# Fitting a minibinder to an anti-sigma factor antagonist

An arginine stands on a helix of our target, an anti-sigma factor antagonist from Micromonospora, offering both a positive charge and a long hydrocarbon stem. Around it lie alanines, valines, leucines and more arginines. Our 65-residue binder meets this surface with its first and third helices.

Target sequence: MSVVGARFVVMGQREDRFHVEISVDDHVVDVRATGEVDIATVAAFRSALWSAPARPVLRLDLSGVRVLSAAGVRALVAAHLRIRARGGELVLLRPDPVVVRVLRATGLHRVIPIVDPCADRELVAC

Starting binder: PEEEEEEEEEEIRLFKRIFKNGIEYLKEKGNEEGVEIISKLLKYAKGADNYHELFDLFMDFLEKQ

Computed backbone of the complex, before any changes:
Amino acid sequence: MSVVGARFVVMGQREDRFHVEISVDDHVVDVRATGEVDIATVAAFRSALWSAPARPVLRLDLSGVRVLSAAGVRALVAAHLRIRARGGELVLLRPDPVVVRVLRATGLHRVIPIVDPCADRELVAC
Amino acid sequence: PEEEEEEEEEEIRLFKRIFKNGIEYLKEKGNEEGVEIISKLLKYAKGADNYHELFDLFMDFLEKQ
């Protein structure tokens, strides 16, 4: 599998507990994560975020993510900072309620925009 | 003129925000010991560049709560 392209990341997918789909447009790259992000799969998660083609906006769709562990949070922090450093923006789409709770516990919901009615422009919980 | 360094690395600032939010989270749960522990970690971080290690400790602590 190519590690540079928009492909499923092979790490951790041996049991298909986690996979990623990447779709690239001119202005936006969409990364859809599905499964569990934990110590066993976080390398695949990071690899997907790092290998995604650079665009002004990276939209990370978390609707299929059922687990976001401490390792996953750290990867989100690193991705956010890396993308900002290159002039881009990371935004989160449709985090599952379990993931929302993690984002709230860390306060990341106020740092990384969540694209839904309540979130991104004011960084204020509705 | 000091403003160009105004921001320590954005990463450090972000970790500080995460620690502060963790304190609020623990207060909401009524975990007074947790608040005290995390507050001490924040105080230690003021003079150190080991935020990754502190972040791991912080998250590990939160997961055990």

That arginine is Arg74. Below, residues numbered up to 65 are the binder's, and all higher numbers are the target's. Every structure is predicted, and every outcome is computed from those structures rather than measured. Each mutant is made from, and compared with, the best design so far.

## Glu10 to Tyr, Phe55 to Asn

Problem: Glu10 forms a salt bridge with the target's Arg84, and Phe55 packs against Val73 and Arg74. What happens with Tyr at 10 and Asn at 55?

Solution: The mutant is expected to be a weaker binder. It has no reliable pose, and either the lost charge or the lost Phe55 ring could be responsible.

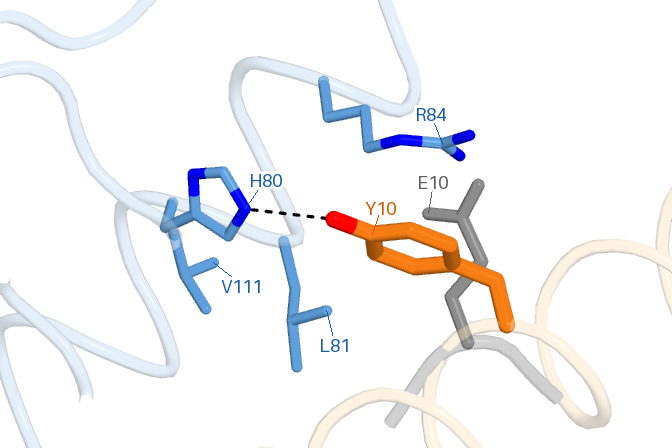
Glu10 to Tyr near His80, Leu81, Arg84 and Val111, with the old side chain gray, the new one orange and target residues blue. In every panel, a dashed line is a polar contact in that particular model; the discussion ignores those that don't recur across predictions.

## Phe15 to Tyr

Problem: Phe15, on the first helix, only grazes Val77. Does adding a hydroxyl matter?

Solution: The substitution is expected to enhance affinity, and is kept. Tyr15 packs against both Arg74 and Val77, probably because the longer side chain reaches farther and its polar tip suits an arginine neighbor.

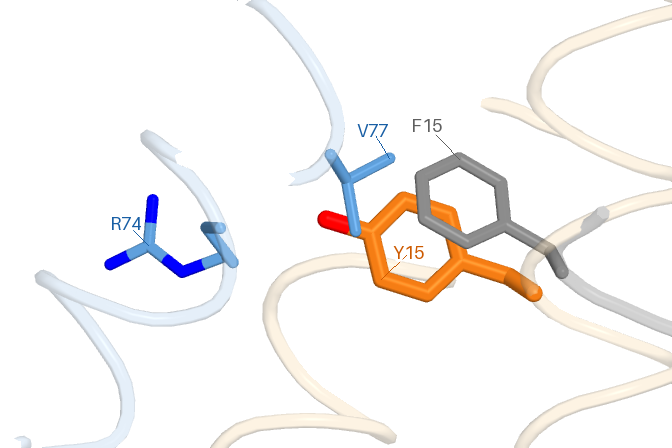
Phe15 to Tyr beside Arg74 and Val77.

## Tyr25 to Pro, Leu62 to Ile

Problem: Tyr25 rests on Ala105, which Leu62 just brushes. How do Pro25 and Ile62 compare?

Solution: Together they are expected to reduce affinity. Ile62 still brushes Ala105, but Pro25 makes no lasting contact, and Asn21 loses its hold on Thr106 and the backbone of Arg104 and Ala105. Proline may distort the first helix, though it is not tested alone.

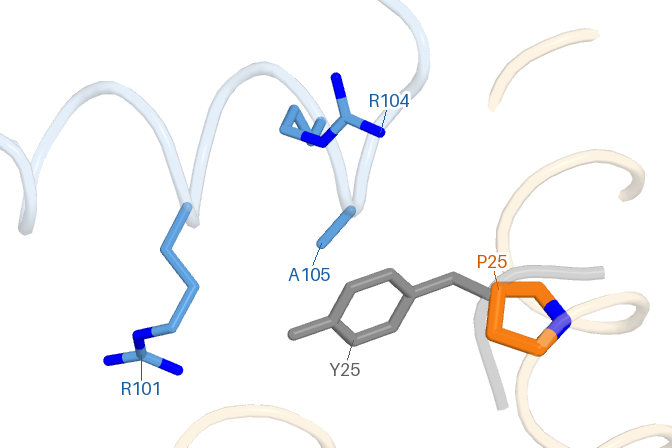
Tyr25 to Pro near Arg101, Arg104 and Ala105.

## Leu14 to Pro, Phe55 to Trp

Problem: Leu14 lies against Val77, Leu81 and Val111, while Phe55 now covers Ala70, Val73, Arg74 and Thr106. What do Pro14 and Trp55 do?

Solution: This is expected to be a much weaker binder. No dependable pose emerges; a kinked helix, an oversized ring or both might explain it.

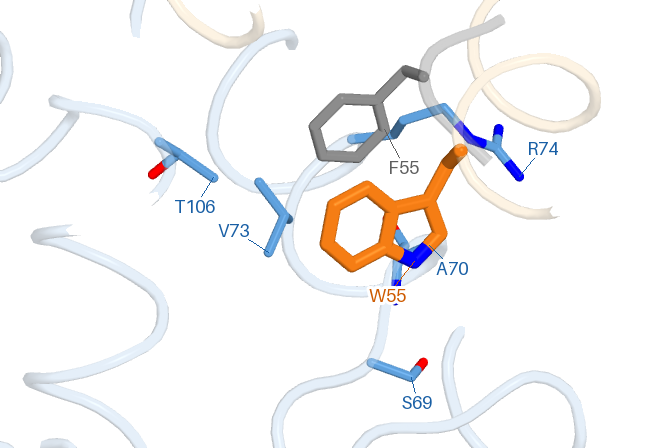
Phe55 to Trp, overlaid on the earlier pose, near Ala70, Val73, Arg74 and Thr106.

## Ile18 to Tyr, Asn21 to Thr

Problem: Ile18 packs on Thr106. Asn21 touches Thr106 and Gly107 and hydrogen-bonds to the backbone of Arg104 and Ala105. How do Tyr18 and Thr21 fare?

Solution: The pair is expected to reduce affinity sharply. The binder's placement becomes uncertain, perhaps through crowding at 18 or lost hydrogen bonds at 21.

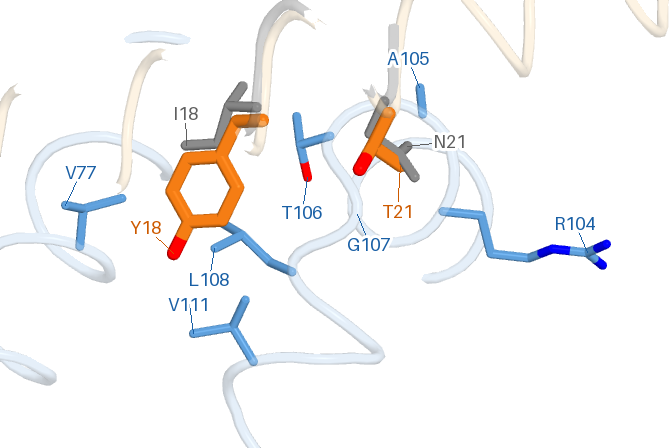
Asn21 to Thr and Ile18 to Tyr, overlaid on the earlier pose, near Arg104 through Leu108.

## Ile18 to Val

Problem: Ile18 sits against Thr106. What follows from trimming one carbon to give Val?

Solution: A weaker binder is expected. Val18 still meets Thr106, so the contacts offer no clear explanation; it may simply fill the space less well.

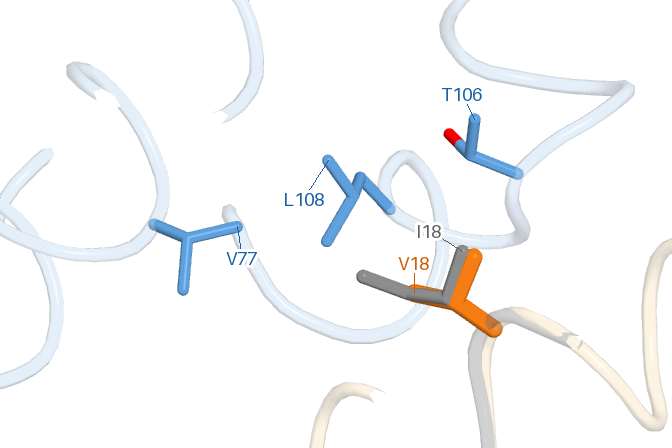
Ile18 to Val near Val77, Thr106 and Leu108.

## Glu10 to Ile, Phe58 to Met

Problem: Glu10 packs on Leu81 and pairs with Arg84, while Phe58, on the third helix, skims Ala105 and Thr106. What about Ile10 with Met58?

Solution: The mutant is expected to be a stronger binder, and both substitutions carry forward. Yet Ile10 hardly reaches Leu81, Met58 has no stable contact, and Asn21 loses its bonds to the target backbone. The contacts do not explain the gain, and neither substitution can claim it alone.

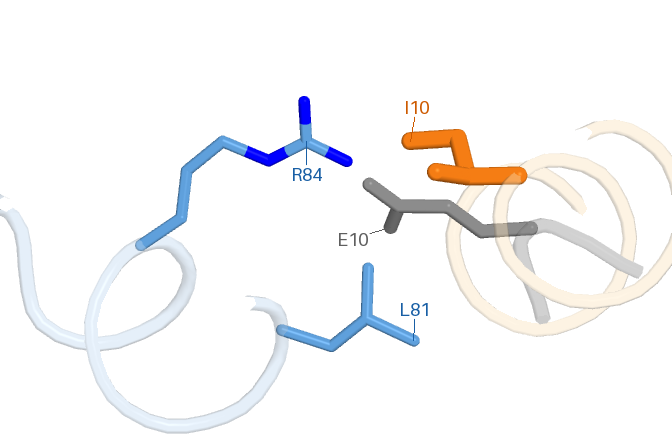
Glu10 to Ile beside Leu81 and Arg84.

## Phe55 to Pro

Problem: Phe55 spans Ala70, Val73, Arg74 and Thr106. How does proline do here?

Solution: It is expected to reduce affinity greatly. The complex has no trustworthy pose, plausibly because proline both removes the aromatic surface and strains the third helix.

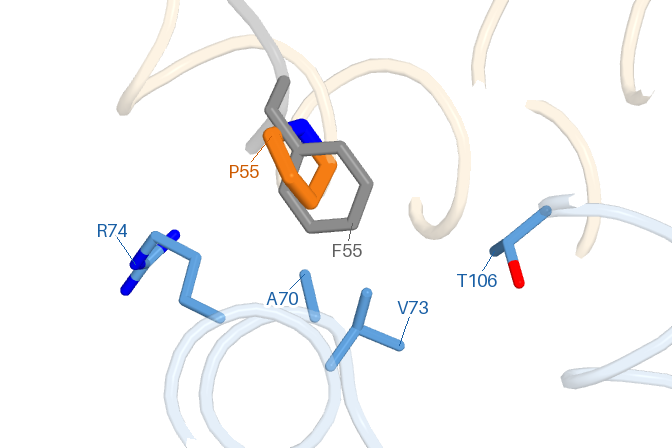
Phe55 to Pro among Ala70, Val73, Arg74 and Thr106.

## Ile18 to Arg, Asp56 to Glu

Problem: Ile18 now touches Thr106 and Leu108. Asp56 packs on Ala70 and forms a salt bridge with Arg74. What comes of Arg18 with Glu56?

Solution: We expect a far weaker binder, with no settled pose. Glu56 preserves the negative charge, so suspicion falls on placing arginine against Leu108, but the two effects cannot be separated.

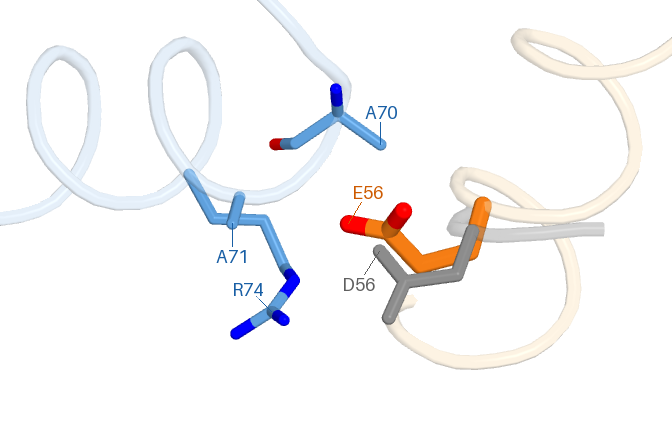
Asp56 to Glu, overlaid on the earlier pose, near Ala70, Ala71 and Arg74.

## Tyr15 to Gln

Problem: Tyr15 lies on Arg74 and Val77. What if it becomes glutamine, polar and flexible?

Solution: The substitution is expected to reduce affinity severely. The binder cannot be placed with confidence, suggesting that polarity is no replacement for the ring.

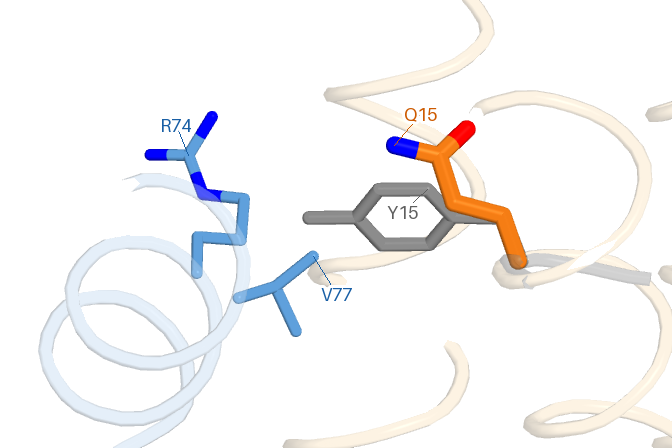
Tyr15 to Gln beside Arg74 and Val77.

## Tyr15 to Ile

Problem: Against the same Arg74 and Val77, how does hydrophobic isoleucine compare with Tyr15?

Solution: This mutant is expected to be a much weaker binder. Ile15 makes no consistent contact and Phe55 leaves Thr106, although Asn21 regains its bonds to the target backbone. Position 15 seems to need tyrosine's reach and flat face.

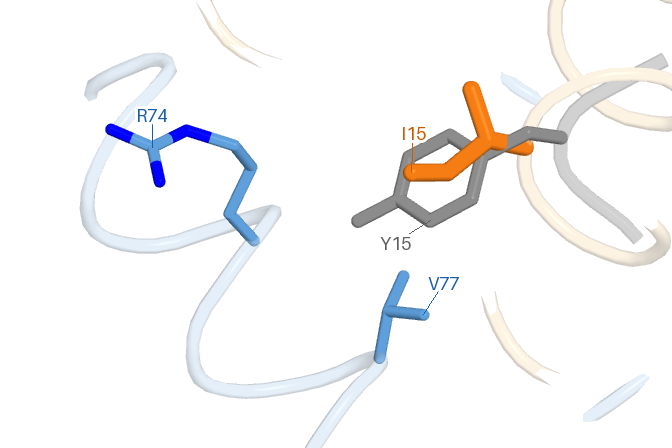
Tyr15 to Ile beside Arg74 and Val77.

## Ile18 to Gln, Met59 to Thr

Problem: Ile18 contacts Thr106 and Leu108, and Met59 contacts Ala70, Val102 and Thr106. What do Gln18 and Thr59 bring?

Solution: They are expected to reduce affinity steeply, and no convincing pose remains. Both put polar groups against a largely nonpolar surface, so either could be the cause.

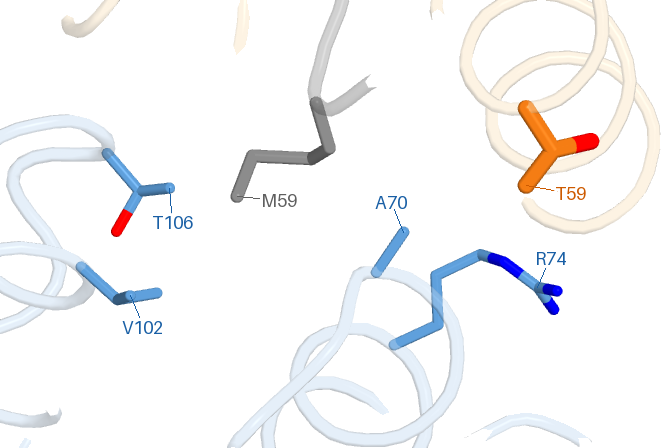
Met59 to Thr, overlaid on the earlier pose, near Ala70, Arg74, Val102 and Thr106.

## Leu62 to Tyr

Problem: Leu62 makes only glancing contact with Ala105. What does the larger tyrosine do?

Solution: The result is expected to be a weaker binder. Tyr62 packs on Ala105 and hydrogen-bonds to its backbone, but the binder's Gly22 loses its own backbone bond to Ala105. The new contact may displace a more useful one.

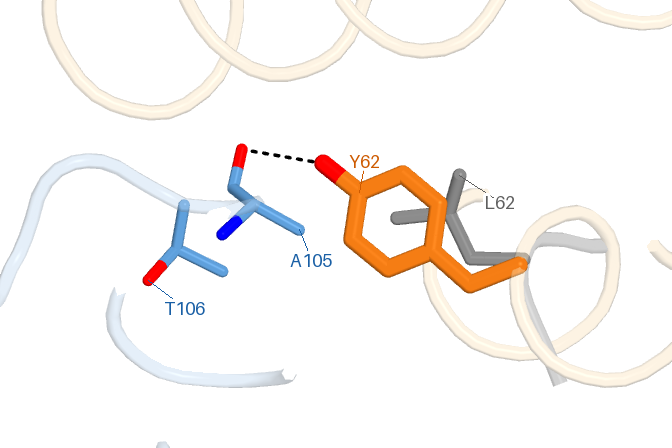
Leu62 to Tyr near Ala105 and Thr106.

## Leu14 to Asn

Problem: Leu14 currently packs against Val77 and Val111. How does asparagine, similar in size, compare?

Solution: It is expected to reduce affinity drastically. The pose becomes unreliable, probably because an amide finds no hydrogen-bond partners among these hydrocarbon side chains.

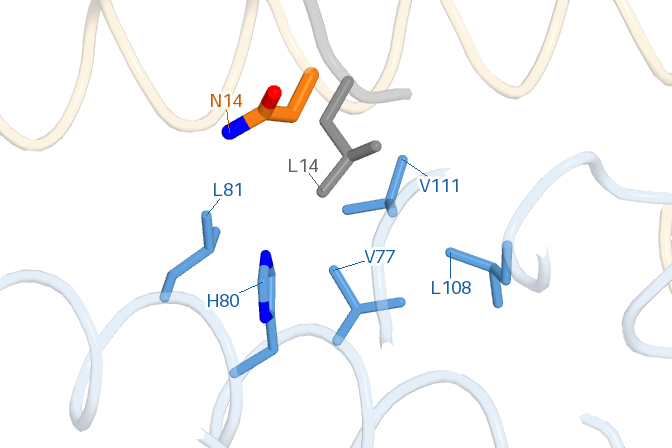
Leu14 to Asn among Val77, His80, Leu81, Leu108 and Val111.

## Leu14 to Ile

Problem: Between Val77 and Val111, does it matter if Leu14 becomes its isomer, isoleucine?

Solution: A weaker binder is expected. Ile14 keeps Val77 but trades Val111 for Leu81, and Phe55 loses Thr106. Branching nearer the backbone apparently changes how the binder sits, so shape seems to count alongside hydrophobicity.

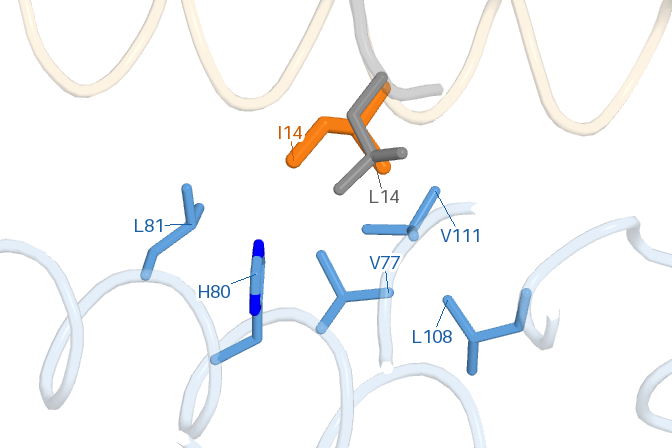
Leu14 to Ile among Val77, His80, Leu81, Leu108 and Val111.

## Asn21 to Ser

Problem: Asn21 now packs on Thr106 and Gly107 and hydrogen-bonds to Arg110. What changes with the shorter serine?

Solution: Serine is expected to enhance affinity, and it stays. It hydrogen-bonds to the backbone of Ala105 and Gly107 while packing on Thr106. A small, unbranched side chain likely fits closely where the target's helix turns into a loop.

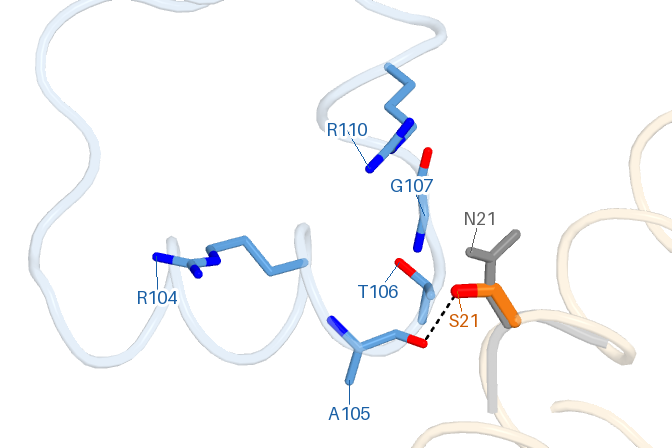
Asn21 to Ser near Arg104 through Gly107 and Arg110.

## His52 to Gln

Problem: His52, on the third helix, leans against Arg74. How does glutamine fare in its place?

Solution: The mutant is expected to be a weaker binder. Gln52 packs on Arg74 and hydrogen-bonds to it, and Asp56 gains packing there, but Tyr15 loses that contact. The arginine may be drawn away from the tyrosine.

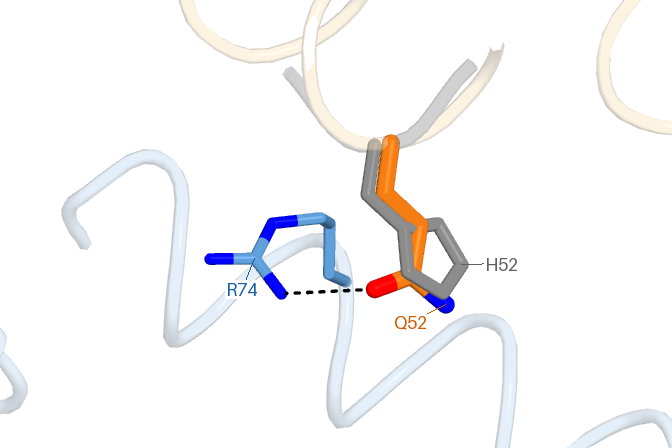
His52 to Gln beside Arg74.

## Phe55 to Tyr

Problem: Phe55 packs on Ala70, Val73, Arg74 and Thr106. What does an added hydroxyl do at this position?

Solution: It is expected to reduce affinity substantially. Tyr55 retains only Ala70 and Val73, while Asp56 slips off Ala70 and Met59 off Val102. There is probably no room for the hydroxyl, so the third helix shifts.

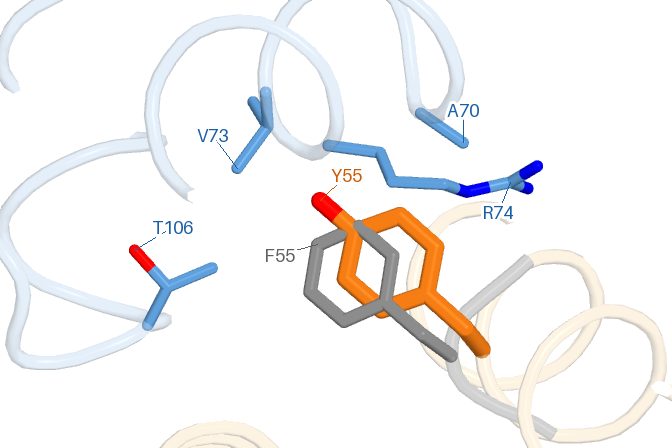
Phe55 to Tyr among Ala70, Val73, Arg74 and Thr106.

## What this target asks of a binder

The best design overall carries Glu10 to Ile, Phe15 to Tyr, Asn21 to Ser and Phe58 to Met. Its interface is confidently predicted, and it is expected to be a much stronger binder than the starting design.

Final binder: PEEEEEEEEIEIRLYKRIFKSGIEYLKEKGNEEGVEIISKLLKYAKGADNYHELFDLMMDFLEKQ

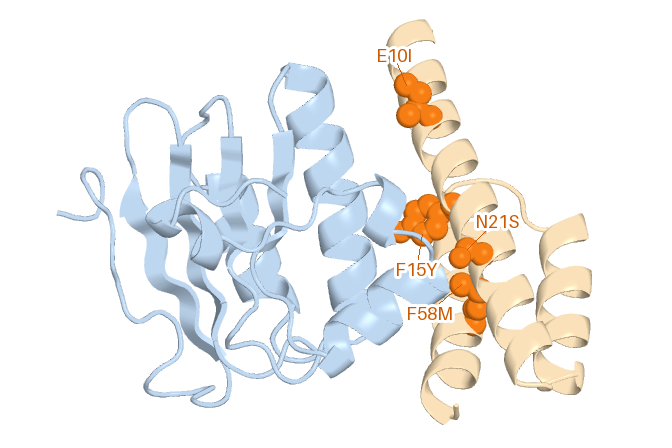
The final complex, with the target pale blue, the binder pale orange and the substituted side chains as orange spheres.

On the binder's first helix, the predictions favor Leu14 against the target's Val77, Leu81 and Val111, Tyr15 across Arg74 and Val77, and Ile18 on Thr106 and Leu108. They also favor a close approach to the target backbone around Ala105, made by the small Ser21 and Gly22. The salt bridge to Arg84 appears dispensable.

On the third helix, they favor Phe55 against Ala70, Val73, Arg74 and Thr106, and His52 beside Arg74. Asp56 pairs with that arginine, Met59 covers Ala70 and Val102, and Tyr25 on the first helix rests on Ala105, though none of these is tested alone.

The predictions disfavor proline in the contacting helices, polar groups on the hydrophobic patches, loss of the ring at 15, and new hydrogen bonds that cost a neighbor its contact. Even conservative substitutions at 14, 18 and 55 are expected to reduce affinity, so this surface seems to ask for exact shape as well as suitable chemistry.